The binder, an antibody Fv, covers a mixed surface on a bacterial nucleotidyltransferase domain-containing protein: acidic strands and loops, flanked by helices that expose aromatic and aliphatic side chains. Nothing here is measured; every structure and effect is a prediction.

Target: MAPVDISKVKSFLAEKEKKRERQLKERLKKAHADFLSIVRMIIDKYNPRKIYQWGSLIHSEHFSELSDIDIALEGISSVEQLFQLYGDAMKMTDFPLDIVEIEKLEPEFRKIIIEHGKLIYEREDKNIGSD

Starting design: VH: EVQLVQSGAEVKKPGESLKISCKGSGYTFTEYFIGWVRQMPGKGLEWMGVIYPYNSVTRYSPSFQGQVTISADKSISTAYLQWSSLKASDTAMYYCARQPTNGLSPRTSHVMYVWGKGTTVTVSS VL: QSVLTQPPSASGTPGQRVTISCSGSSSNIGGSRVYWYQQLPGTAPKLFIYRNNIRLSGVPDRFSGSKSGTSASLAISGLRSEDEADYYCAAFDDSLGAGVFGTGTKVTVL

A model of the two together, with the target as the first chain:
Amino acid sequence: MAPVDISKVKSFLAEKEKKRERQLKERLKKAHADFLSIVRMIIDKYNPRKIYQWGSLIHSEHFSELSDIDIALEGISSVEQLFQLYGDAMKMTDFPLDIVEIEKLEPEFRKIIIEHGKLIYEREDKNIGSD
Amino acid sequence: EVQLVQSGAEVKKPGESLKISCKGSGYTFTEYFIGWVRQMPGKGLEWMGVIYPYNSVTRYSPSFQGQVTISADKSISTAYLQWSSLKASDTAMYYCARQPTNGLSPRTSHVMYVWGKGTTVTVSS
Amino acid sequence: QSVLTQPPSASGTPGQRVTISCSGSSSNIGGSRVYWYQQLPGTAPKLFIYRNNIRLSGVPDRFSGSKSGTSASLAISGLRSEDEADYYCAAFDDSLGAGVFGTGTKVTVL
Repeated sequence: MAPVDISKVKSFLAEKEKKRERQLKERLKKAHADFLSIVRMIIDKYNPRKIYQWGSLIHSEHFSELSDIDIALEGISSVEQLFQLYGDAMKMTDFPLDIVEIEKLEPEFRKIIIEHGKLIYEREDKNIGSD
Repeated sequence: EVQLVQSGAEVKKPGESLKISCKGSGYTFTEYFIGWVRQMPGKGLEWMGVIYPYNSVTRYSPSFQGQVTISADKSISTAYLQWSSLKASDTAMYYCARQPTNGLSPRTSHVMYVWGKGTTVTVSS
Repeated sequence: QSVLTQPPSASGTPGQRVTISCSGSSSNIGGSRVYWYQQLPGTAPKLFIYRNNIRLSGVPDRFSGSKSGTSASLAISGLRSEDEADYYCAAFDDSLGAGVFGTGTKVTVL
């Protein structure tokens, strides 16, 4: 029985881990690019009041191959527009997509998003923002 | 506050029809799904189906497709679960629960935070 | 049809740690978040753990949720008599296109 070559086993395991790290990094890049494209589309087409980023895209150390793109919206009240918005966003990514409406969340869920998320867009109110 | 008020207990015989109700209050009824859950005596929770009261689009679990009818009357903020011909095996507790639309994402819309107290249905000869 | 499988029962003496498993597949737990419901005797289920591991208001910190691969777990450290209830995991299943409940676990305090 030939002895096991420890250095070959270590080298194999190191290369396997390096490949995994590279693949996760590329998936994170793609997820973030899709997120930005979706946010831009939402702003341009649907004119929301606020957009928050939350979930695994904020905490990249917890990102996995199956993590959702998580977006929270405020200021879109039309049910027809929300249907269209979600349909448009679904076409822009192959990642699982979670879009929630802040006004329709239970208060406790809303608090979680505000405390753990990042406000990334807020529409300027013309009645207040006159220069 | 947000509430789902379910209709009272029912005692029926096999072959009879039945329609039980779930009335929502404290929120805009058409902005959320209403789901129905069966719990047979001593058994677990079973998702039966869901309705979007805004447009009355329904979806059923395969196990319940063709066995029950889910409907809603948005003018009175009420969802319904209905049988045309009850069986003894329909004896169970039936819950309604509010489900978020979440931009109609099915992956997150299954969550049930607000529940009715349930309607007991007993079907026996 | 995919079902989230839980042990039918779990038990412990007061102060013990009890763990409830929830076994799924790549079509459900593997690709989505896990929720836990507590059902006290004679009451409607109550959402208890949100998105794998977030305790909702009023849930003692001795309850903790976790997820790994295609399985999830609810742990109760320091078991108390008021923890005697039925516990259900839940997740979205891609192949069914629907949310699914686990088979349920009755926790008994001895």

Numbering runs sequentially along each chain. Antibody residues are marked heavy-chain or light-chain, and unmarked residues belong to the target.

We begin with heavy-chain T30S+G103F+Y113D. Heavy-chain Thr30 has no lasting contact, but in CDR-H3 the glycine's backbone hydrogen-bonds to Glu101 and the tyrosine lies against Glu106 and Phe109. Predicted binding is reduced, and the mutant cannot be placed reliably. A ring may not fit where the glycine sat, and aspartate could repel Glu106, but the effects cannot be separated.

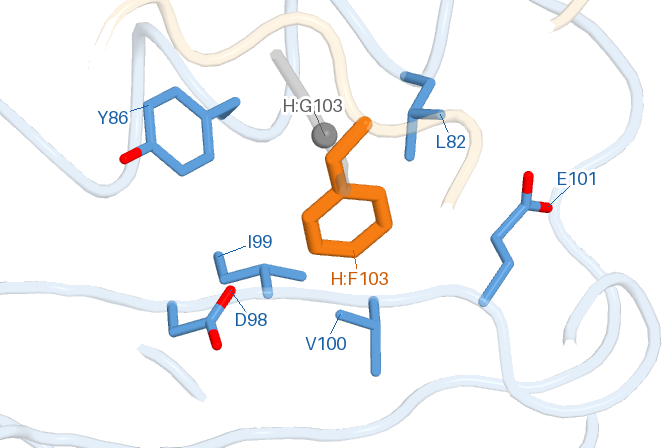
Heavy-chain G103F near Asp98, Val100 and Glu101, with the old side chain gray, the new one orange and target residues blue. Here and below, any dashes link polar atoms that lie close in one sampled model; the text follows the consensus of the predictions, so the two can differ.

In heavy-chain N55L+L104H plus light-chain R51P, the asparagine grazes Phe83 and the leucine rests on it, while the arginine lies against Trp54 and forms salt bridges with Asp70 and Asp98. Predicted affinity falls, again with no trustworthy binding mode. Losing those salt bridges is a plausible cause, though a polar histidine beside Phe83 may contribute.

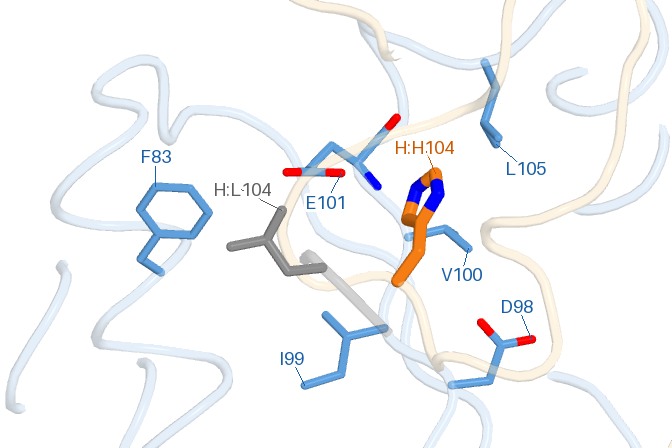
Heavy-chain L104H, overlaid on the parent's pose, near Phe83, Ile99 and Val100.

Light-chain L56Y replaces a CDR-L2 leucine that sits against Glu108 and Phe109. The change is predicted to be damaging. The mutant's position is uncertain, so I can only suggest that a long, rigid ring fits this helix less well than leucine.

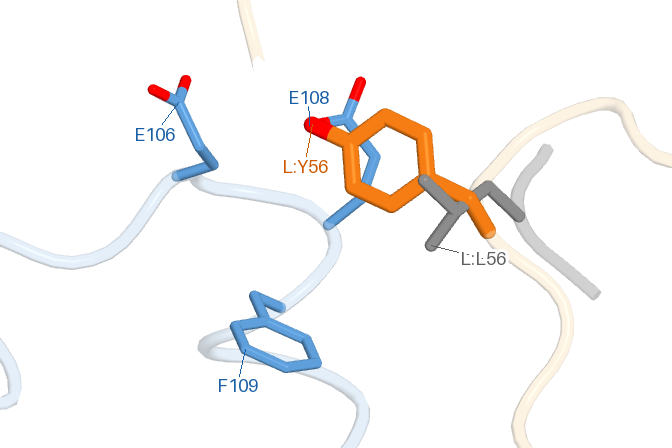
Light-chain L56Y beside Glu106, Glu108 and Phe109.

Light-chain R33N removes a CDR-L1 arginine that pairs with Asp68 and Asp70. Predicted binding is essentially unchanged. The asparagine only brushes Asp68, so these salt bridges seem to be worth little, perhaps because water competes for the charges.

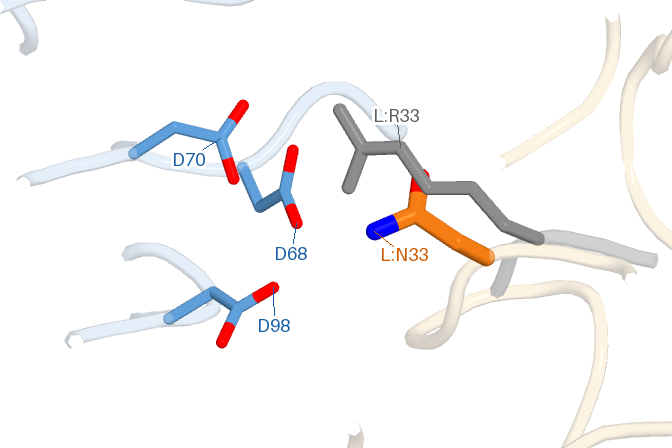
Light-chain R33N near Asp68, Asp70 and Asp98.

Next comes heavy-chain Y32F+V57D plus light-chain G30R. The CDR-H1 tyrosine lies along Lys104 and hydrogen-bonds to its backbone, the CDR-H2 valine has no regular partner, and the CDR-L1 glycine just reaches Leu66. Predicted affinity rises, and this becomes the parent sequence. The phenylalanine touches both Lys104 and Leu105, the arginine leans on Leu66, and the aspartate stays clear of the target. Extra nonpolar contact may outweigh the lost hydrogen bond, but no single change can take the credit.

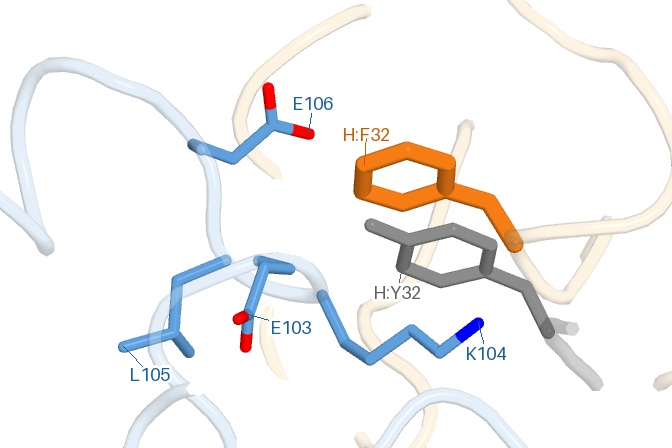
Heavy-chain Y32F beside Lys104, Leu105 and Glu106.

Light-chain S57H alters a CDR-L2 serine that hydrogen-bonds to Glu108 through both backbone and side chain. It is predicted to be tolerated, with no gain to carry forward. Histidine keeps the backbone bond, and heavy-chain Tyr113 picks up a bond to Glu108, which may compensate for the missing hydroxyl.

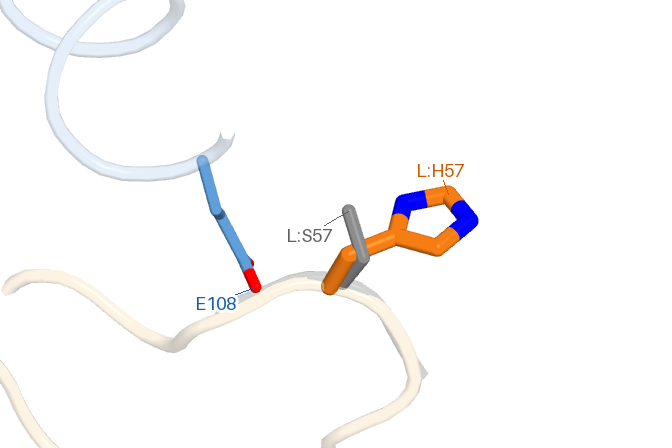
Light-chain S57H beside Glu108.

With light-chain R51G, the CDR-L2 arginine that meets Trp54, Asp70 and Asp98 is changed on its own. Predicted affinity is lower. Glycine reaches none of them, and more distant contacts go too, including those of heavy-chain Tyr54 with Val79 and Glu80. The arginine probably anchors the interface by combining charge pairing with contact on an aromatic ring, which also fits the earlier proline mutant.

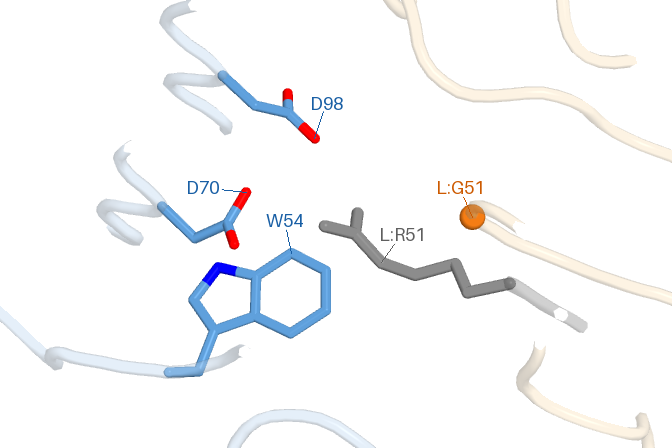
Light-chain R51G near Trp54, Asp70 and Asp98.

Heavy-chain L104M changes a CDR-H3 leucine that, in this parent, only skims Phe83. Predicted binding stays about level. Methionine sits more fully on Phe83 and light-chain Tyr50 gains Trp54, but heavy-chain Tyr54 loses Val79 and light-chain Ser57 loses a bond to Glu108. It looks like an even trade, and the leucine stays.

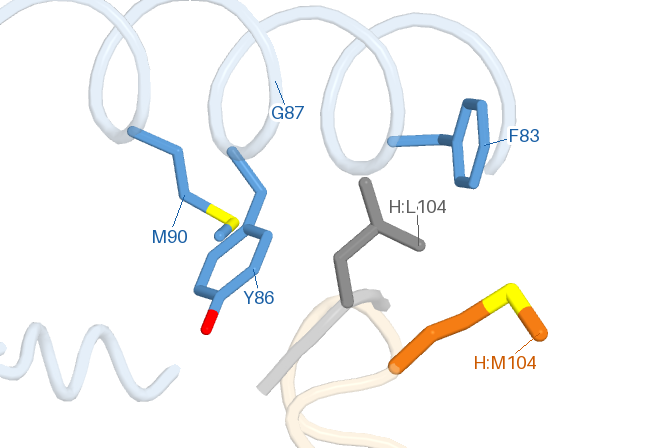
Heavy-chain L104M near Phe83, Tyr86 and Met90.

Heavy-chain Q99N shortens a CDR-H3 residue that has no persistent contact with the target. Predicted binding is greatly improved, making this the new parent sequence. The asparagine does not touch the target either, but the antibody shifts. Heavy-chain Val2 now meets Glu106, and heavy-chain Glu31 reaches Val79 while coming close to the like-charged Glu101. Contacts with Val100, Lys104 and Phe109 are lost elsewhere. These exchanges do not explain so large a gain; my guess is that the shorter side chain lets the loop settle differently.

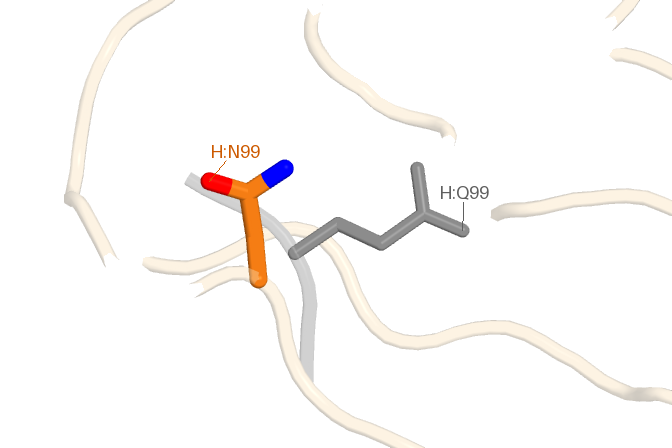
Heavy-chain Q99N, with the earlier binder overlaid on the new pose and no target residue near enough to draw.

Heavy-chain Y54I takes a CDR-H2 ring off Val79, Glu80 and Phe83. Predicted affinity hardly moves, so the tyrosine remains. Isoleucine keeps the two hydrophobic partners, and heavy-chain Leu104 gains a main-chain hydrogen bond with Ile99. Nonpolar bulk seems sufficient here.

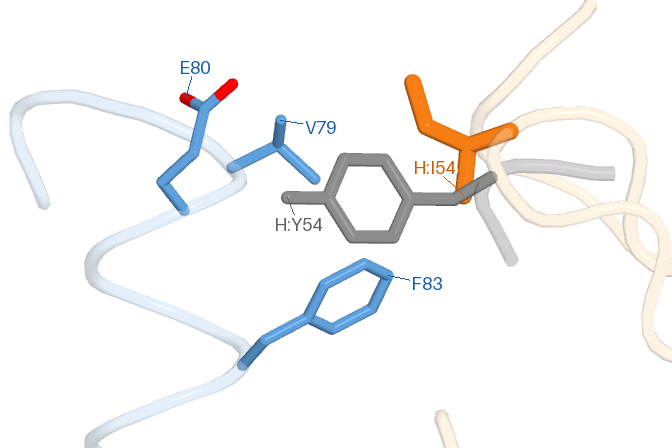
Heavy-chain Y54I beside Val79, Glu80 and Phe83.

Now take heavy-chain E31W+Y113I plus light-chain I54L. The CDR-H1 glutamate touches Val79 and forms a salt bridge with Lys104, close to Glu101. The tyrosine bonds to Glu108 and rests on Phe109, and the CDR-L2 isoleucine contacts Ile112 and His116. Predicted affinity falls sharply. Tryptophan meets Ser78, Val79 and Lys104, the new isoleucine touches Glu106 and Phe109 but cannot bond to Glu108, and the leucine loses His116. Heavy-chain Val2, Phe32 and Ser105 also lose contacts. A looser grip on the Phe109 helix could be responsible, though this mutant alone cannot tell us.

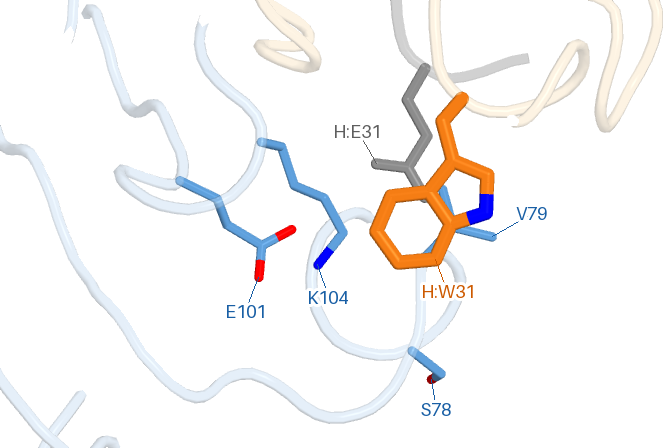
Heavy-chain E31W near Ser78, Val79, Glu101 and Lys104.

Light-chain R30G restores the original glycine where the arginine now only grazes Ser64. Predicted binding is much the same, and the parent is retained. Glycine makes equally faint contact, so the arginine appears dispensable in this pose.

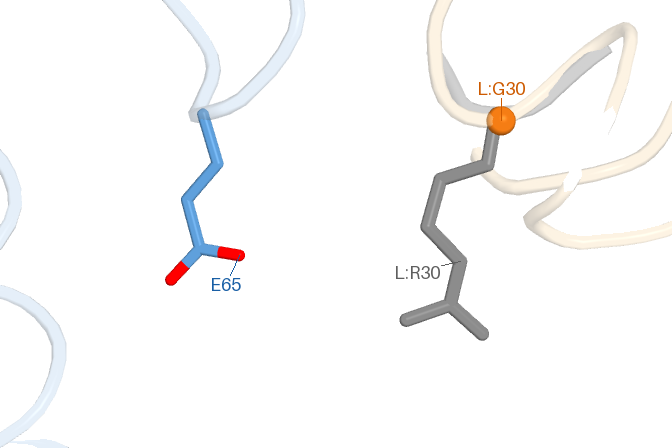
Light-chain R30G near Glu65.

Heavy-chain E31W by itself again replaces the glutamate lying among Val79, Glu101 and Lys104. The change is predicted to be advantageous and joins the parent sequence. The indole spreads across Ser77, Ser78, Val79, Leu82, Glu101 and Lys104, while heavy-chain Phe32 regains Lys104. Covering this patch and removing a repulsion probably repay the lost salt bridge. The earlier sharp fall therefore points to heavy-chain Y113I, light-chain I54L, or the way the changes combine.

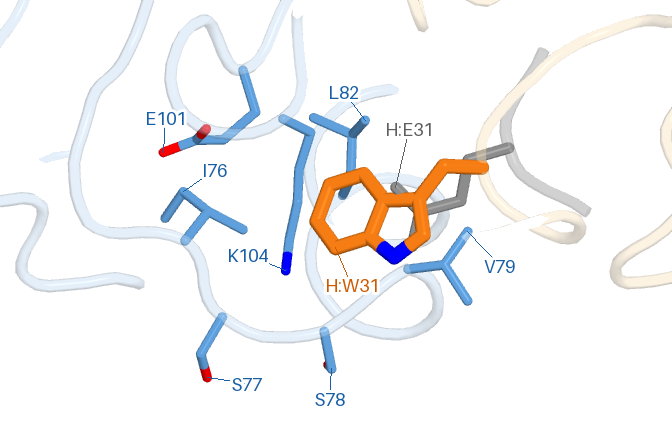
Heavy-chain E31W among Ser77, Ser78, Val79, Leu82, Glu101 and Lys104.

In heavy-chain L104F plus light-chain S26K+R30V, the leucine contacts Phe83 and Tyr86 and bonds through its backbone to Asp98, while neither light-chain residue holds the target. Predicted affinity is about the same, and none is adopted. Phenylalanine adds Leu82 but lacks the backbone bond, lysine just reaches Leu66, and valine finds no partner. As with methionine, a different hydrophobe seems to fit without adding much.

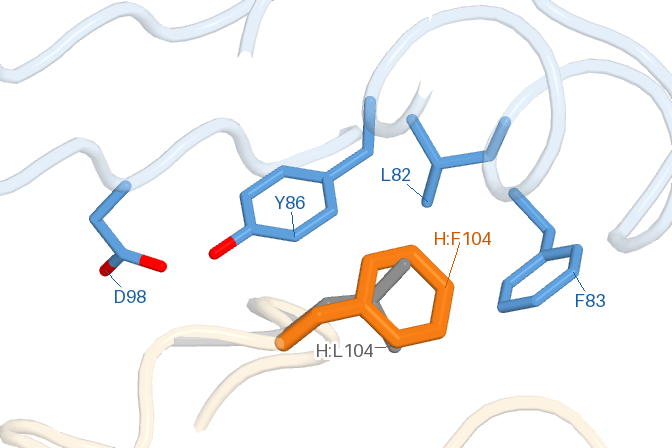
Heavy-chain L104F near Leu82, Phe83, Tyr86 and Asp98.

Heavy-chain R107L swaps a CDR-H3 arginine that leans on Pro96. This is predicted to be tolerated, leaving the parent as it is. Leucine makes the same contact, suggesting that the arginine serves here mainly as a hydrocarbon chain.

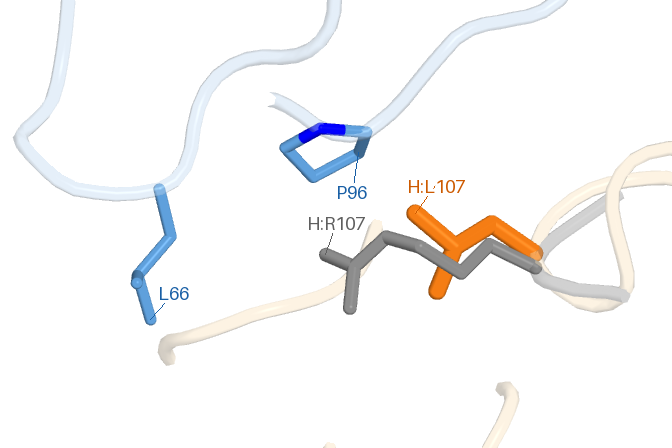
Heavy-chain R107L near Pro96 and Leu66.

Light-chain R33P returns to the arginine paired with Asp68 and Asp70. Predicted binding is effectively unchanged, and the proline is not kept. It makes no lasting contact, but heavy-chain Arg107 takes up a salt bridge with Asp68, which may cushion the loss. Like the asparagine mutant, it suggests this arginine is replaceable.

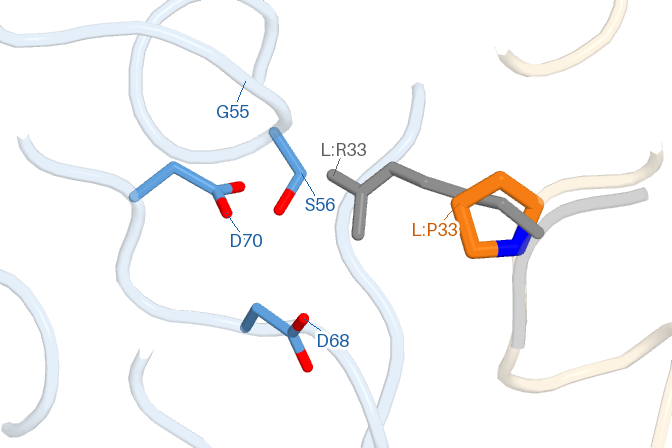
Light-chain R33P near Asp68 and Asp70.

The best design overall carries heavy-chain E31W+Y32F+V57D+Q99N plus light-chain G30R. Its predicted affinity is far higher than that of the starting design, and its interface is modelled with confidence.

Final design: VH: EVQLVQSGAEVKKPGESLKISCKGSGYTFTWFFIGWVRQMPGKGLEWMGVIYPYNSDTRYSPSFQGQVTISADKSISTAYLQWSSLKASDTAMYYCARNPTNGLSPRTSHVMYVWGKGTTVTVSS VL: QSVLTQPPSASGTPGQRVTISCSGSSSNIRGSRVYWYQQLPGTAPKLFIYRNNIRLSGVPDRFSGSKSGTSASLAISGLRSEDEADYYCAAFDDSLGAGVFGTGTKVTVL

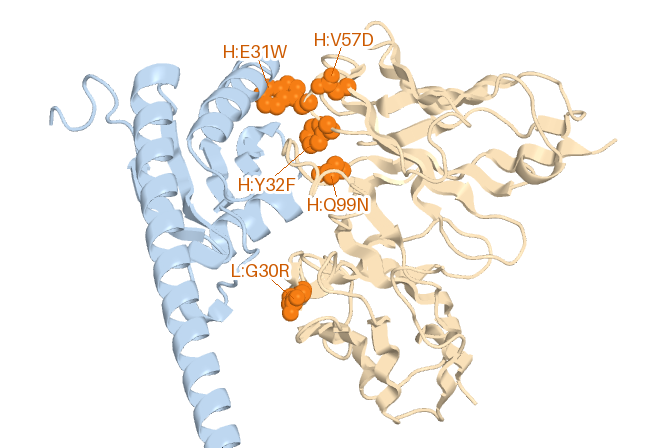
The final complex, with the target pale blue, the binder pale orange and side chains that differ from the start as orange spheres.

For this target, the predictions favor nonpolar cover on the helices and a well-placed positive charge at the acidic strands. Around Val79, Leu82, Phe83 and Lys104, that means tryptophan at heavy-chain 31 and hydrophobic side chains at heavy-chain 54 and 104, where several shapes serve. Phenylalanine at heavy-chain 32 suits Leu105, although it is never tested alone. Light-chain Arg51 is the charge to keep, against Trp54 and Asp70, whereas the arginines at light-chain 30 and 33 and heavy-chain 107 can each be replaced. Within CDR-H3, asparagine is strongly preferred to glutamine at heavy-chain 99, despite making no direct contact.

The predictions argue against removing light-chain Arg51 or putting tyrosine in place of light-chain Leu56. On the weaker evidence of combined changes, they also favor keeping heavy-chain Gly103 small and retaining heavy-chain Tyr113 and light-chain Ile54 along the helix that bears Glu108, Phe109 and Ile112.